The starting design is an 83-residue minibinder set against the ribosomal protein S18 acetylase RimI from Propionibacteriales. Every structure and binding effect described here is predicted by computer, not measured in a laboratory.

Target sequence: MNDPHQLVPAAARDDVHLSQIGHSEVPRFAALYRTIWAPLGGGGREAWTVADWRSELAQPGTEAWIATLGGHNVGMAQIGWTGQGDAGFTVIGVIPSRQGEGIGGDLLTRLTRHLWEHPAPNGRATHRVWLWTLPDEHPHTIPNYLARGFQRGPDLVG

Starting design: SRPLFIIFYMGDEEPELTKEELRREAEEVVRLAEEVIRRDPEVSRRVRELLEELREFLREGVFDGWALYNVWELRLKISFYLQ

The two are predicted to dock like this:
């Protein structure tokens, strides 16, 4: 059975271009991260230098993606595979001025599909796609994840 | 102390979330990350941050959703350095 059937696609935003970035675009990725997370009090990478970002994005099995609308940066993601059947998002977000317009749902749809359709660098197929949030990050985040067919896992107990 | 991460997944199996199993995962990932750092001292800053946080969880013996997130992210970042 193929678990991509659990994915519930958002309405497509065909006007939003999604591209994987390379080395020369790392400062652009870092700036977009700050734009998205500064209003939330930061995402934990505020003190990172460009060299820190380059080391992060050069890791084998890691991909960085930027979404643009009319040539303007509107969203981003950092994704990866473990090589043991798990894959997922360590970063995903949309700039504050464009939130609530369906871009986040479409971005999540397209990149979740990408993680399902592409094996890890060692050839292992994806069994599970993961993502994470803090409970109070943004009011649309959890509803968006649930609407795409993600299931909330149990809290750790014991 | 730390805020609880909420995990979400899509896939065949729910993760098994016993604290004993997480401790074993954390110990394995710490060992692998230390080996990665020995072979490539230029690893990302995030790898070192996650490693230090996991070492703290192991010393304290207190495992929560933040520890689970650290294990998962660190494994994701180091999985292909040793291949």
């Amino acid at each position: 059975m193929n678990d991509p059937h659990q994915l519930v696609p958002a309405a497509a935003r065909d006007d939003v271009h999604l591209s994987q970035i390379g080395h020369s675009e790392v400062p652009r990725f870092a700036a977009l991260y700050r734009t998205i997370w500064a209003p939330l009090g930061g995402g934990g990478r505020e003190a990172w230098t460009v060299a820190d970002w380059r080391s992060e994005l050069a890791q084998p099995g890691t991909e960085a993606w930027i979404a643009t609308l009319g040539g303007h940066n509107v969203g981003m993601a950092q994704i990866g595979w473990t090589g043991q059947g798990d894959a997922g998002f360590t970063v995903i977000g949309v700039i504050p001025s464009r939130q609530g317009e369906g871009i986040g749902g479409d971005l999540l749809t397209r990149l979740t599909r990408h993680l399902w359709e592409h094996p890890a660098p060692n050839g292992r197929a994806t069994h599970r796609v993961w993502l994470w949030t803090l409970p109070d990050e943004h009011p649309h985040t959890i509803p968006n994840y649930l609407a795409r067919g993600f299931q909330r896992g149990p809290d750790l107990v014991g | 102390s730390r805020p609880l991460f909420i995990i979400f997944y899509m896939g065949d199996e729910e993760p098994e979330l016993t604290k004993e199993e997480l401790r074993r995962e954390a110990e394995e990932v710490v060992r692998l990350a230390e080996e990665v750092i020995r072979r490539d001292p230029e690893v990302s800053r995030r790898v070192r941050e996650l490693l230090e946080e996991l070492r703290e969880f192991l010393r304290e013996g207190v495992f929560d959703g933040w520890a689970l997130y650290n294990v998962w992210e660190l494994r994701l970042k180091i999985s292909f350095y040793l291949q």

The binder's first strand pairs with the target through backbone hydrogen bonds, placing its F8 and M10 among largely hydrophobic side chains. Its third helix lies across the target's sheet, reaching from the target's W130 and W132 to the loops around P60 and P121. At the start of the second helix, binder R45 forms a salt bridge with target D52.

Each trial makes one or more swaps in the working design, the best binder so far, and is compared with it. Swapped residues always belong to the binder.

## Trial 1: L17I

L17, in the second strand, rests against target P154. The predicted binding call for L17I is no change, so leucine stays. Isoleucine leaves P154 and only grazes target L156, while binder G65 gains a backbone hydrogen bond to L156. These small shifts may offset each other.

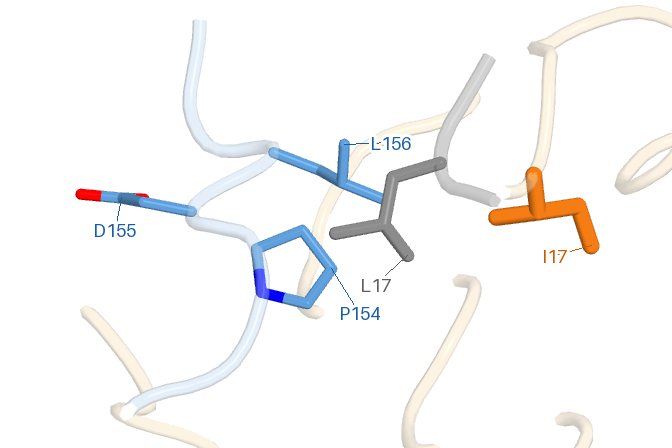
L17I beside target P154, D155 and L156, with the old side chain in gray, the new one in orange and target residues in blue. Throughout, dashed lines are the polar contacts of just the one model drawn; the text goes by what most predictions agree on, which may be fewer bonds.

## Trial 2: R75P

R75 sits in the third helix and just brushes target Q84. With R75P, the modelled association with the target deteriorates sharply, and the swap is dropped. Proline makes only faint contact with target T82, and binder I7 and L68 lose touch with target W132. Arginine offered little direct contact, so the likely cost is structural: proline lacks the backbone hydrogen that holds a helical turn together.

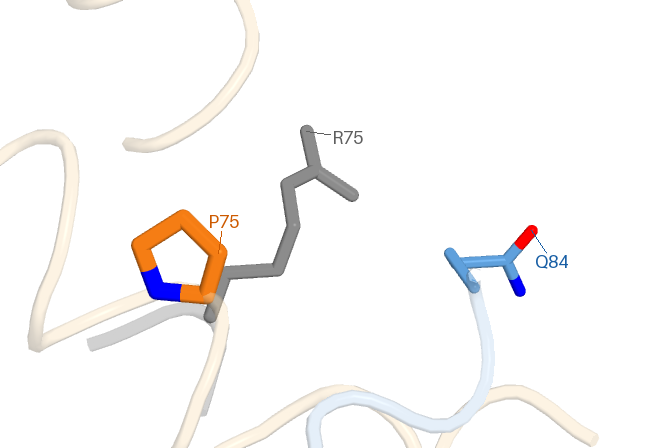
R75P shown with target Q84.

## Trial 3: M10E

M10, on the first strand, nestles among target Q6, L7, T112, W116, G149 and F150, and its backbone bonds to target V129. For the M10E variant, predicted affinity declines, so methionine stays. Glutamate gives up both the pocket and the backbone bond, merely skimming target R128. A charged group is probably too costly to bury in such a greasy site.

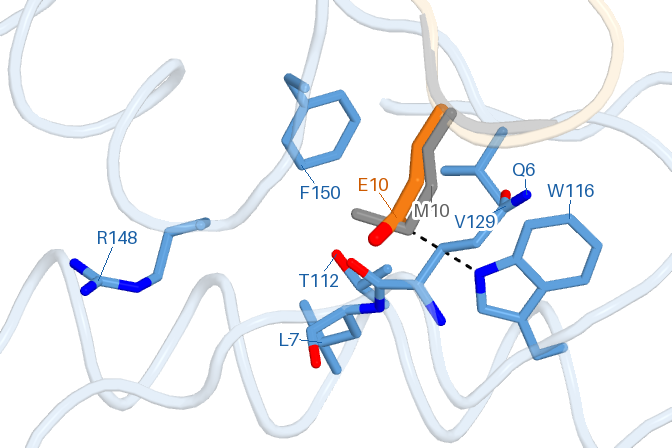
M10E among target Q6, L7, T112, W116, V129 and F150.

## Trial 4: E13F

E13, in the loop after the first strand, has only a glancing contact with target R128. The E13F variant is predicted to associate more readily than the working design, and takes its place. Phenylalanine leans on target Q151, and binder P15 gains a backbone hydrogen bond to target D155. The benefit could come from adding the ring or from removing the glutamate, and this swap alone cannot say which.

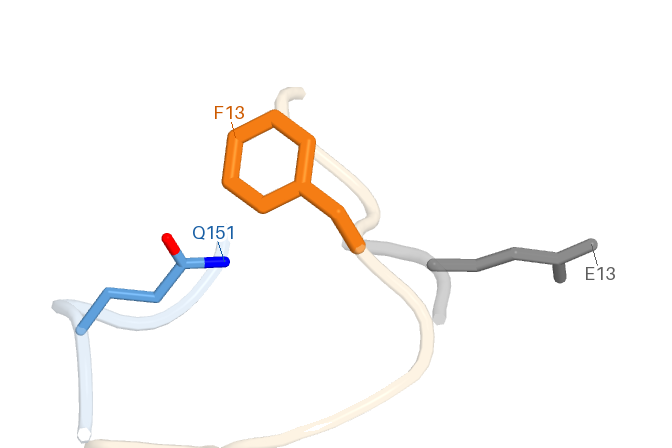
E13F shown with target Q151.

## Trial 5: W72E

W72, in the third helix, covers target G88, F89, T90 and W130. With W72E in place, affinity is expected to increase, and the swap joins the working design. Glutamate keeps contact with target W130 and forms a salt bridge with target R128, although it also comes near the like charge of target D86. The new charge pair seems to outweigh both that repulsion and the lost aromatic surface.

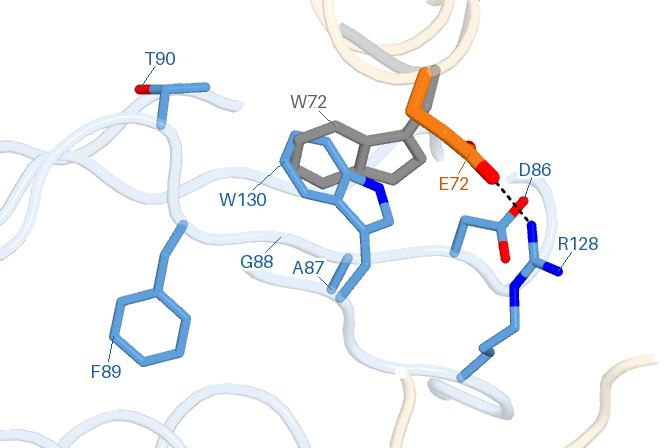
W72E with target D86, G88, F89, T90, R128 and W130.

## Trial 6: E14M, E16Y and F63Q

Loop residues E14 and F63 lightly touch target P154 and L156, respectively, while E16, in the second strand, lies against target V157 and near the acidic D155. The upshot for E14M, E16Y and F63Q together is far worse predicted binding, and none is kept.

M14 reaches target R128, W130 and P154, Y16 also settles on P154, and Q63 has no lasting contact. Binder Y9 loses its own hold on P154, so the newcomers may be crowding an existing arrangement, but the blame cannot be assigned to one swap.

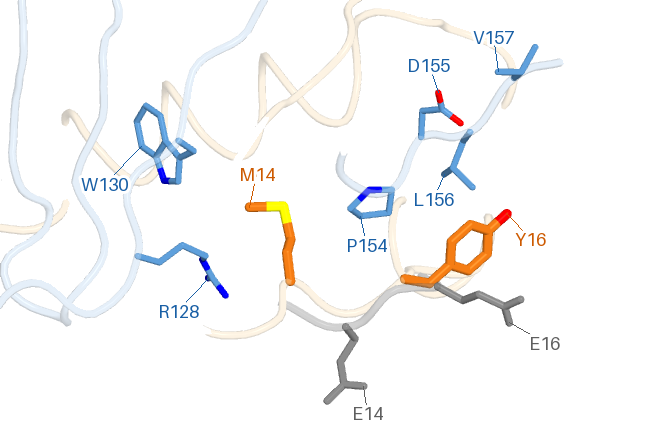
E16Y and E14M with target R128, W130, P154, D155 and V157.

## Trial 7: Y9R

Y9, on the first strand, lies against target R128, W130, G153 and P154, and its backbone pairs with target Q151. The computed call for Y9R is a large loss, so tyrosine stays. Arginine retains the backbone bond and still meets R128 and W130, but lets go of G153 and P154. It also sets a positive charge beside target R128, and that repulsion probably compounds the lost packing.

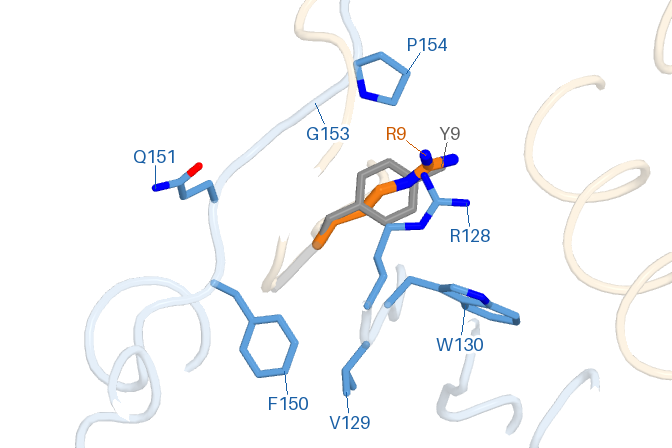
Y9R with target R128, W130, Q151, G153 and P154.

## Trial 8: Y69V

Y69, in the third helix, contacts target W130 and W132 and hydrogen-bonds to the latter. With Y69V, the modelled association seems to hold, and the working design is left as it is. Valine keeps only the nonpolar contact with W132, which suggests that the ring and its hydrogen bond add little here.

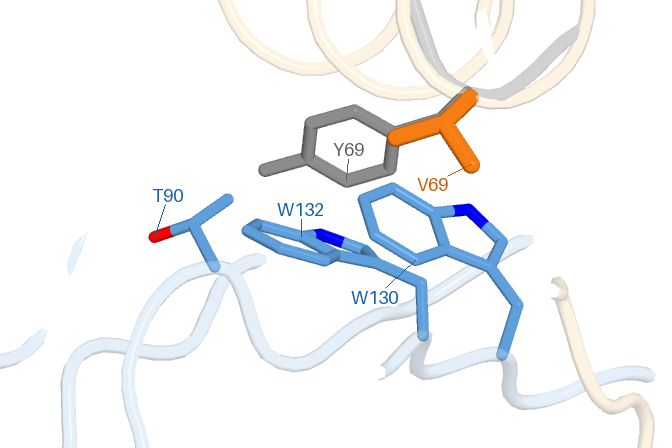
Y69V with target T90, W130 and W132.

## Trial 9: F80Y

F80, near the end of the third helix, fits among target P60, G61, T82, G83, P121 and N122. For the F80Y variant, computed affinity declines steeply, and phenylalanine stays. Of those partners, tyrosine keeps only P60 and P121. It differs by just a hydroxyl, but that group needs room and a polar partner, and this niche may offer neither.

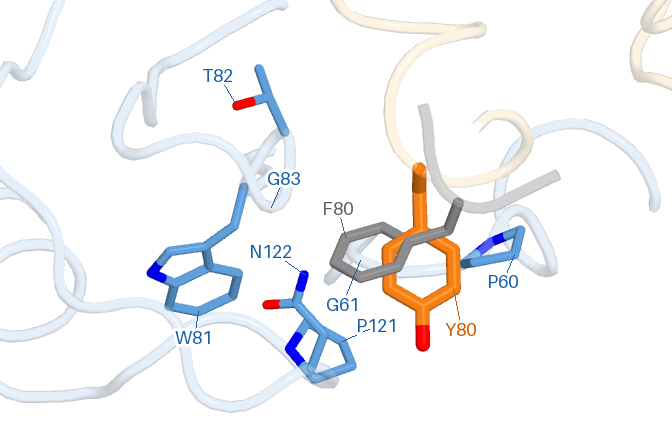
F80Y among target P60, G61, T82, G83, P121 and N122.

## Trial 10: F13S

In the working design, loop residue F13 lies along target Q151, G153 and P154. The F13S variant is predicted to associate about as readily, and is not adopted. Serine makes no stable contact with the target, so the ring's packing appears dispensable. This hints that the earlier gain at position 13 owed more to losing glutamate than to adding phenylalanine.

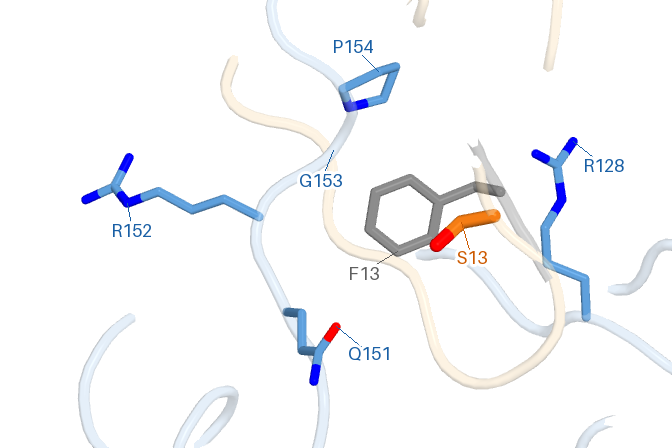
F13S with target R128, Q151, G153 and P154.

## Trial 11: F13H

The same F13, with its contacts to target Q151, G153 and P154, now becomes histidine. After F13H, affinity is expected to stay put, and phenylalanine remains. Histidine touches only Q151. Since these quite different side chains fare alike, the position seems tolerant, with glutamate the exception among those tried.

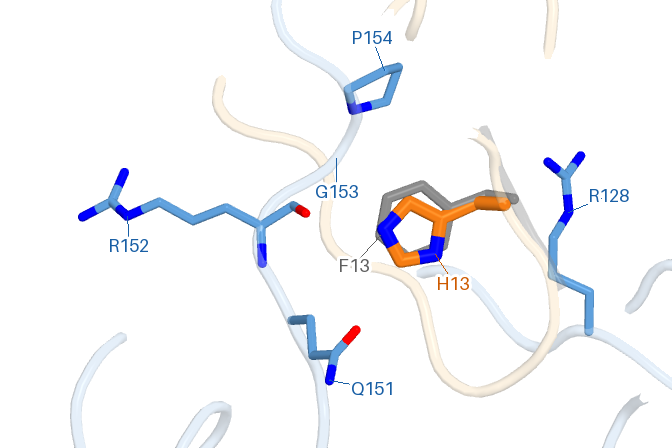
F13H with target R128, Q151, G153 and P154.

## Trial 12: E49F

E49, in the second helix, is just within reach of target W48. The E49F variant turns out to bind worse in the prediction, and is set aside. Phenylalanine finds no steady partner, and nearby binder S44 loses its hydrogen bonds to target S55 and E56. Replacing a charged residue with a bulky hydrophobic one may unsettle this edge of the interface.

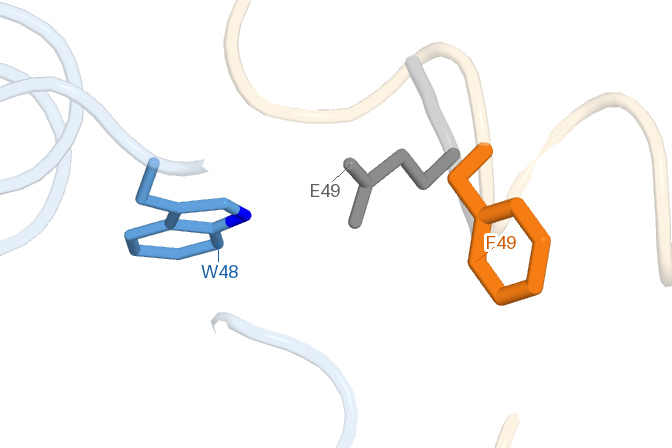
E49F shown with target W48.

## Trial 13: F5P, D40H and Y69V

F5, in the loop before the first strand, touches target W132 and L134. D40, in another loop, has no regular target contact, and helical Y69 meets target W130 and W132. The predicted call for F5P, D40H and Y69V together is a gain, and all three enter the working design.

P5 and V69 both rest on target W132, while H40 still has no partner. Binder I7 and W66 also gain contact with W132, so the smaller side chains may let their neighbors close around that ring. Y69V alone was neutral, which points to the other swaps or to the combination, without singling out any of them.

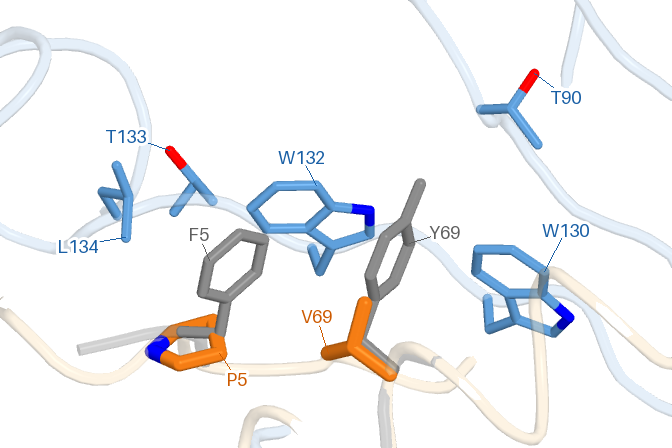
F5P and Y69V with target T90, W130, W132 and L134.

## Trial 14: D64H

D64, in the loop before the third helix, grazes target L156. With D64H, the computed association appears to hold, and aspartate stays. Histidine has the same faint contact, so this position probably lies too far to the margin for its charge to matter much.

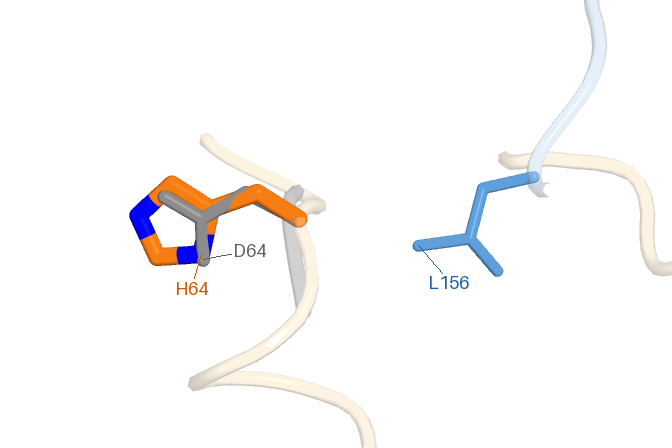
D64H shown with target L156.

## Trial 15: T18F

T18, in the second strand, sits against target V157. For the T18F variant, predicted affinity falls, and threonine is retained. Phenylalanine holds no consistent contact, and on the first strand, binder I7, F8 and Y9 lose contact with target W130, L131 and P154, respectively. The larger ring may fit poorly and shift how the strands meet the target.

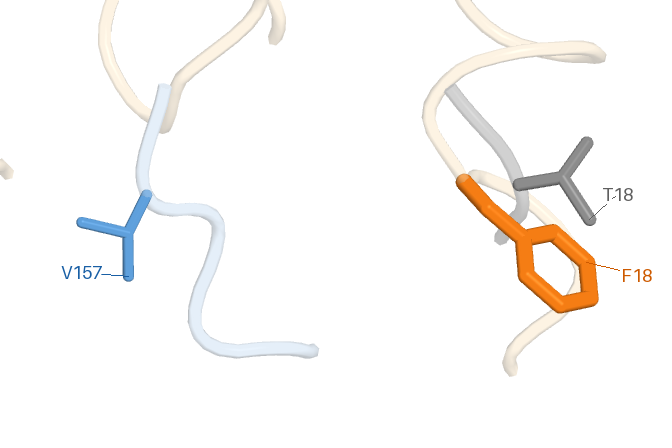
T18F shown with target V157.

## Trial 16: M10T, E72W and F80K

M10, on the first strand, fills the pocket by target W116 and F150. On the third helix, E72 pairs with target R128, and F80 occupies the niche by target P60 and P121. The variant with M10T, E72W and F80K is predicted to associate far less readily than the working design, and is discarded.

T10 keeps the backbone bond to target V129 but touches only F150 in the pocket. W72 regains target G88, F89 and T90 at the expense of the salt bridge, and K80 holds just target P60, G61 and P121. Each change plausibly costs something, in line with earlier trials at these positions, but their shares cannot be separated.

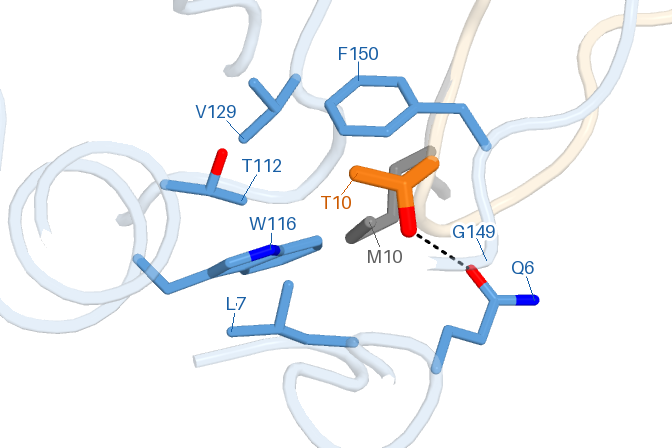
M10T among target Q6, L7, T112, W116, V129 and F150.

## Trial 17: R75S

R75, in the third helix, now just skims target T82. With R75S, affinity is expected to stay about level, and arginine remains. Serine makes the same light contact. The long charged side chain thus seems unnecessary, which supports the idea that proline's penalty here came from its effect on the backbone.

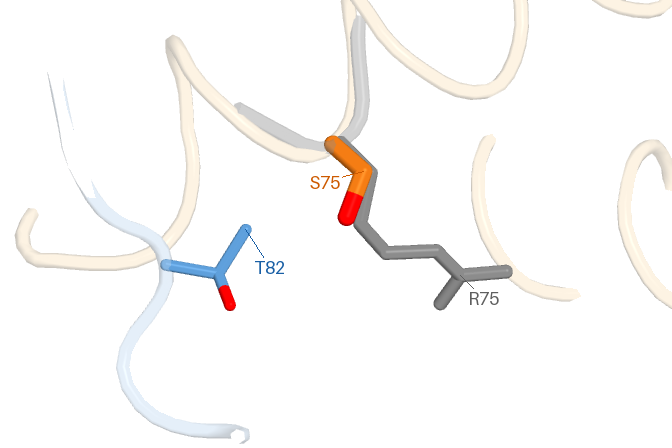
R75S shown with target T82.

## Trial 18: G11H, W66F and L76W

G11, just past the first strand, brushes target Q6, W116, H127 and R128. In the third helix, W66 touches target W132 and L134, and L76 sits on target G80, W81, T82, A87, G88 and W130. Taken together, G11H, W66F and L76W give much worse predicted binding, and none is carried forward.

H11 leans on target R128, and F66 keeps L134 but loses W132. W76 spreads to target F89 and T90 and hydrogen-bonds to the backbone of target W81. Extra bulk under the helix, lost glycine flexibility or thinner cover on W132 could each contribute, and the contacts do not settle which.

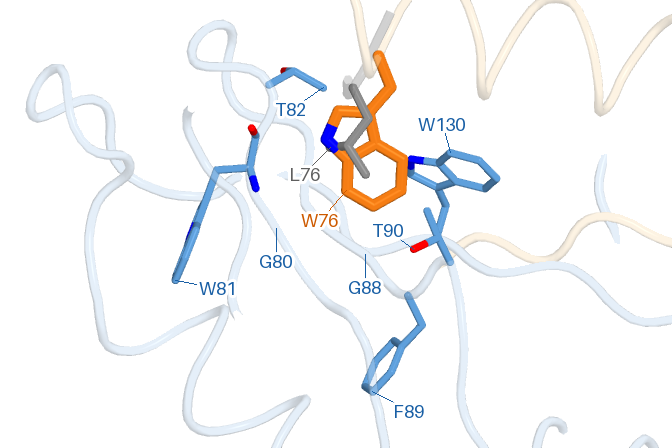
L76W with target G80, W81, T82, G88, F89, T90 and W130.

## The final design and what the target favors

The best design overall is the one from trial 13, carrying F5P, E13F, D40H, Y69V and W72E. Its predicted binding is far better than that of the starting design, and its interface is modelled with confidence.

Final design: SRPLPIIFYMGDFEPELTKEELRREAEEVVRLAEEVIRRHPEVSRRVRELLEELREFLREGVFDGWALVNVEELRLKISFYLQ

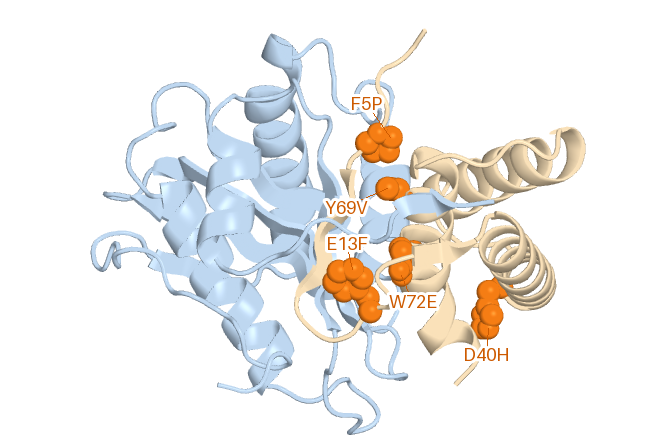
The whole final complex, with the target in pale blue, the binder in pale orange and the side chains that differ from the start as orange spheres.

The predictions favor a binder whose first strand pairs with the target's backbone and presents large, uncharged side chains: tyrosine at position 9 beside target R128 and W130, and methionine at 10 in the pocket by target W116 and F150. Binder F8 is also well enclosed, though no trial changes it. Along the third helix, they favor glutamate over tryptophan at 72, facing target R128, and phenylalanine at 80, between target P60 and P121. Leucine at 76 and tryptophan at 66 look worth keeping, and compact residues at 5 and 69 suit target W132, although that evidence comes mostly from combined swaps.

Positions 13, 17, 64 and 75 allow some variety. The predictions argue against glutamate at 10 or 13, arginine at 9, proline in the helix at 75, phenylalanine at 18 or 49, and even an added hydroxyl on the ring at 80.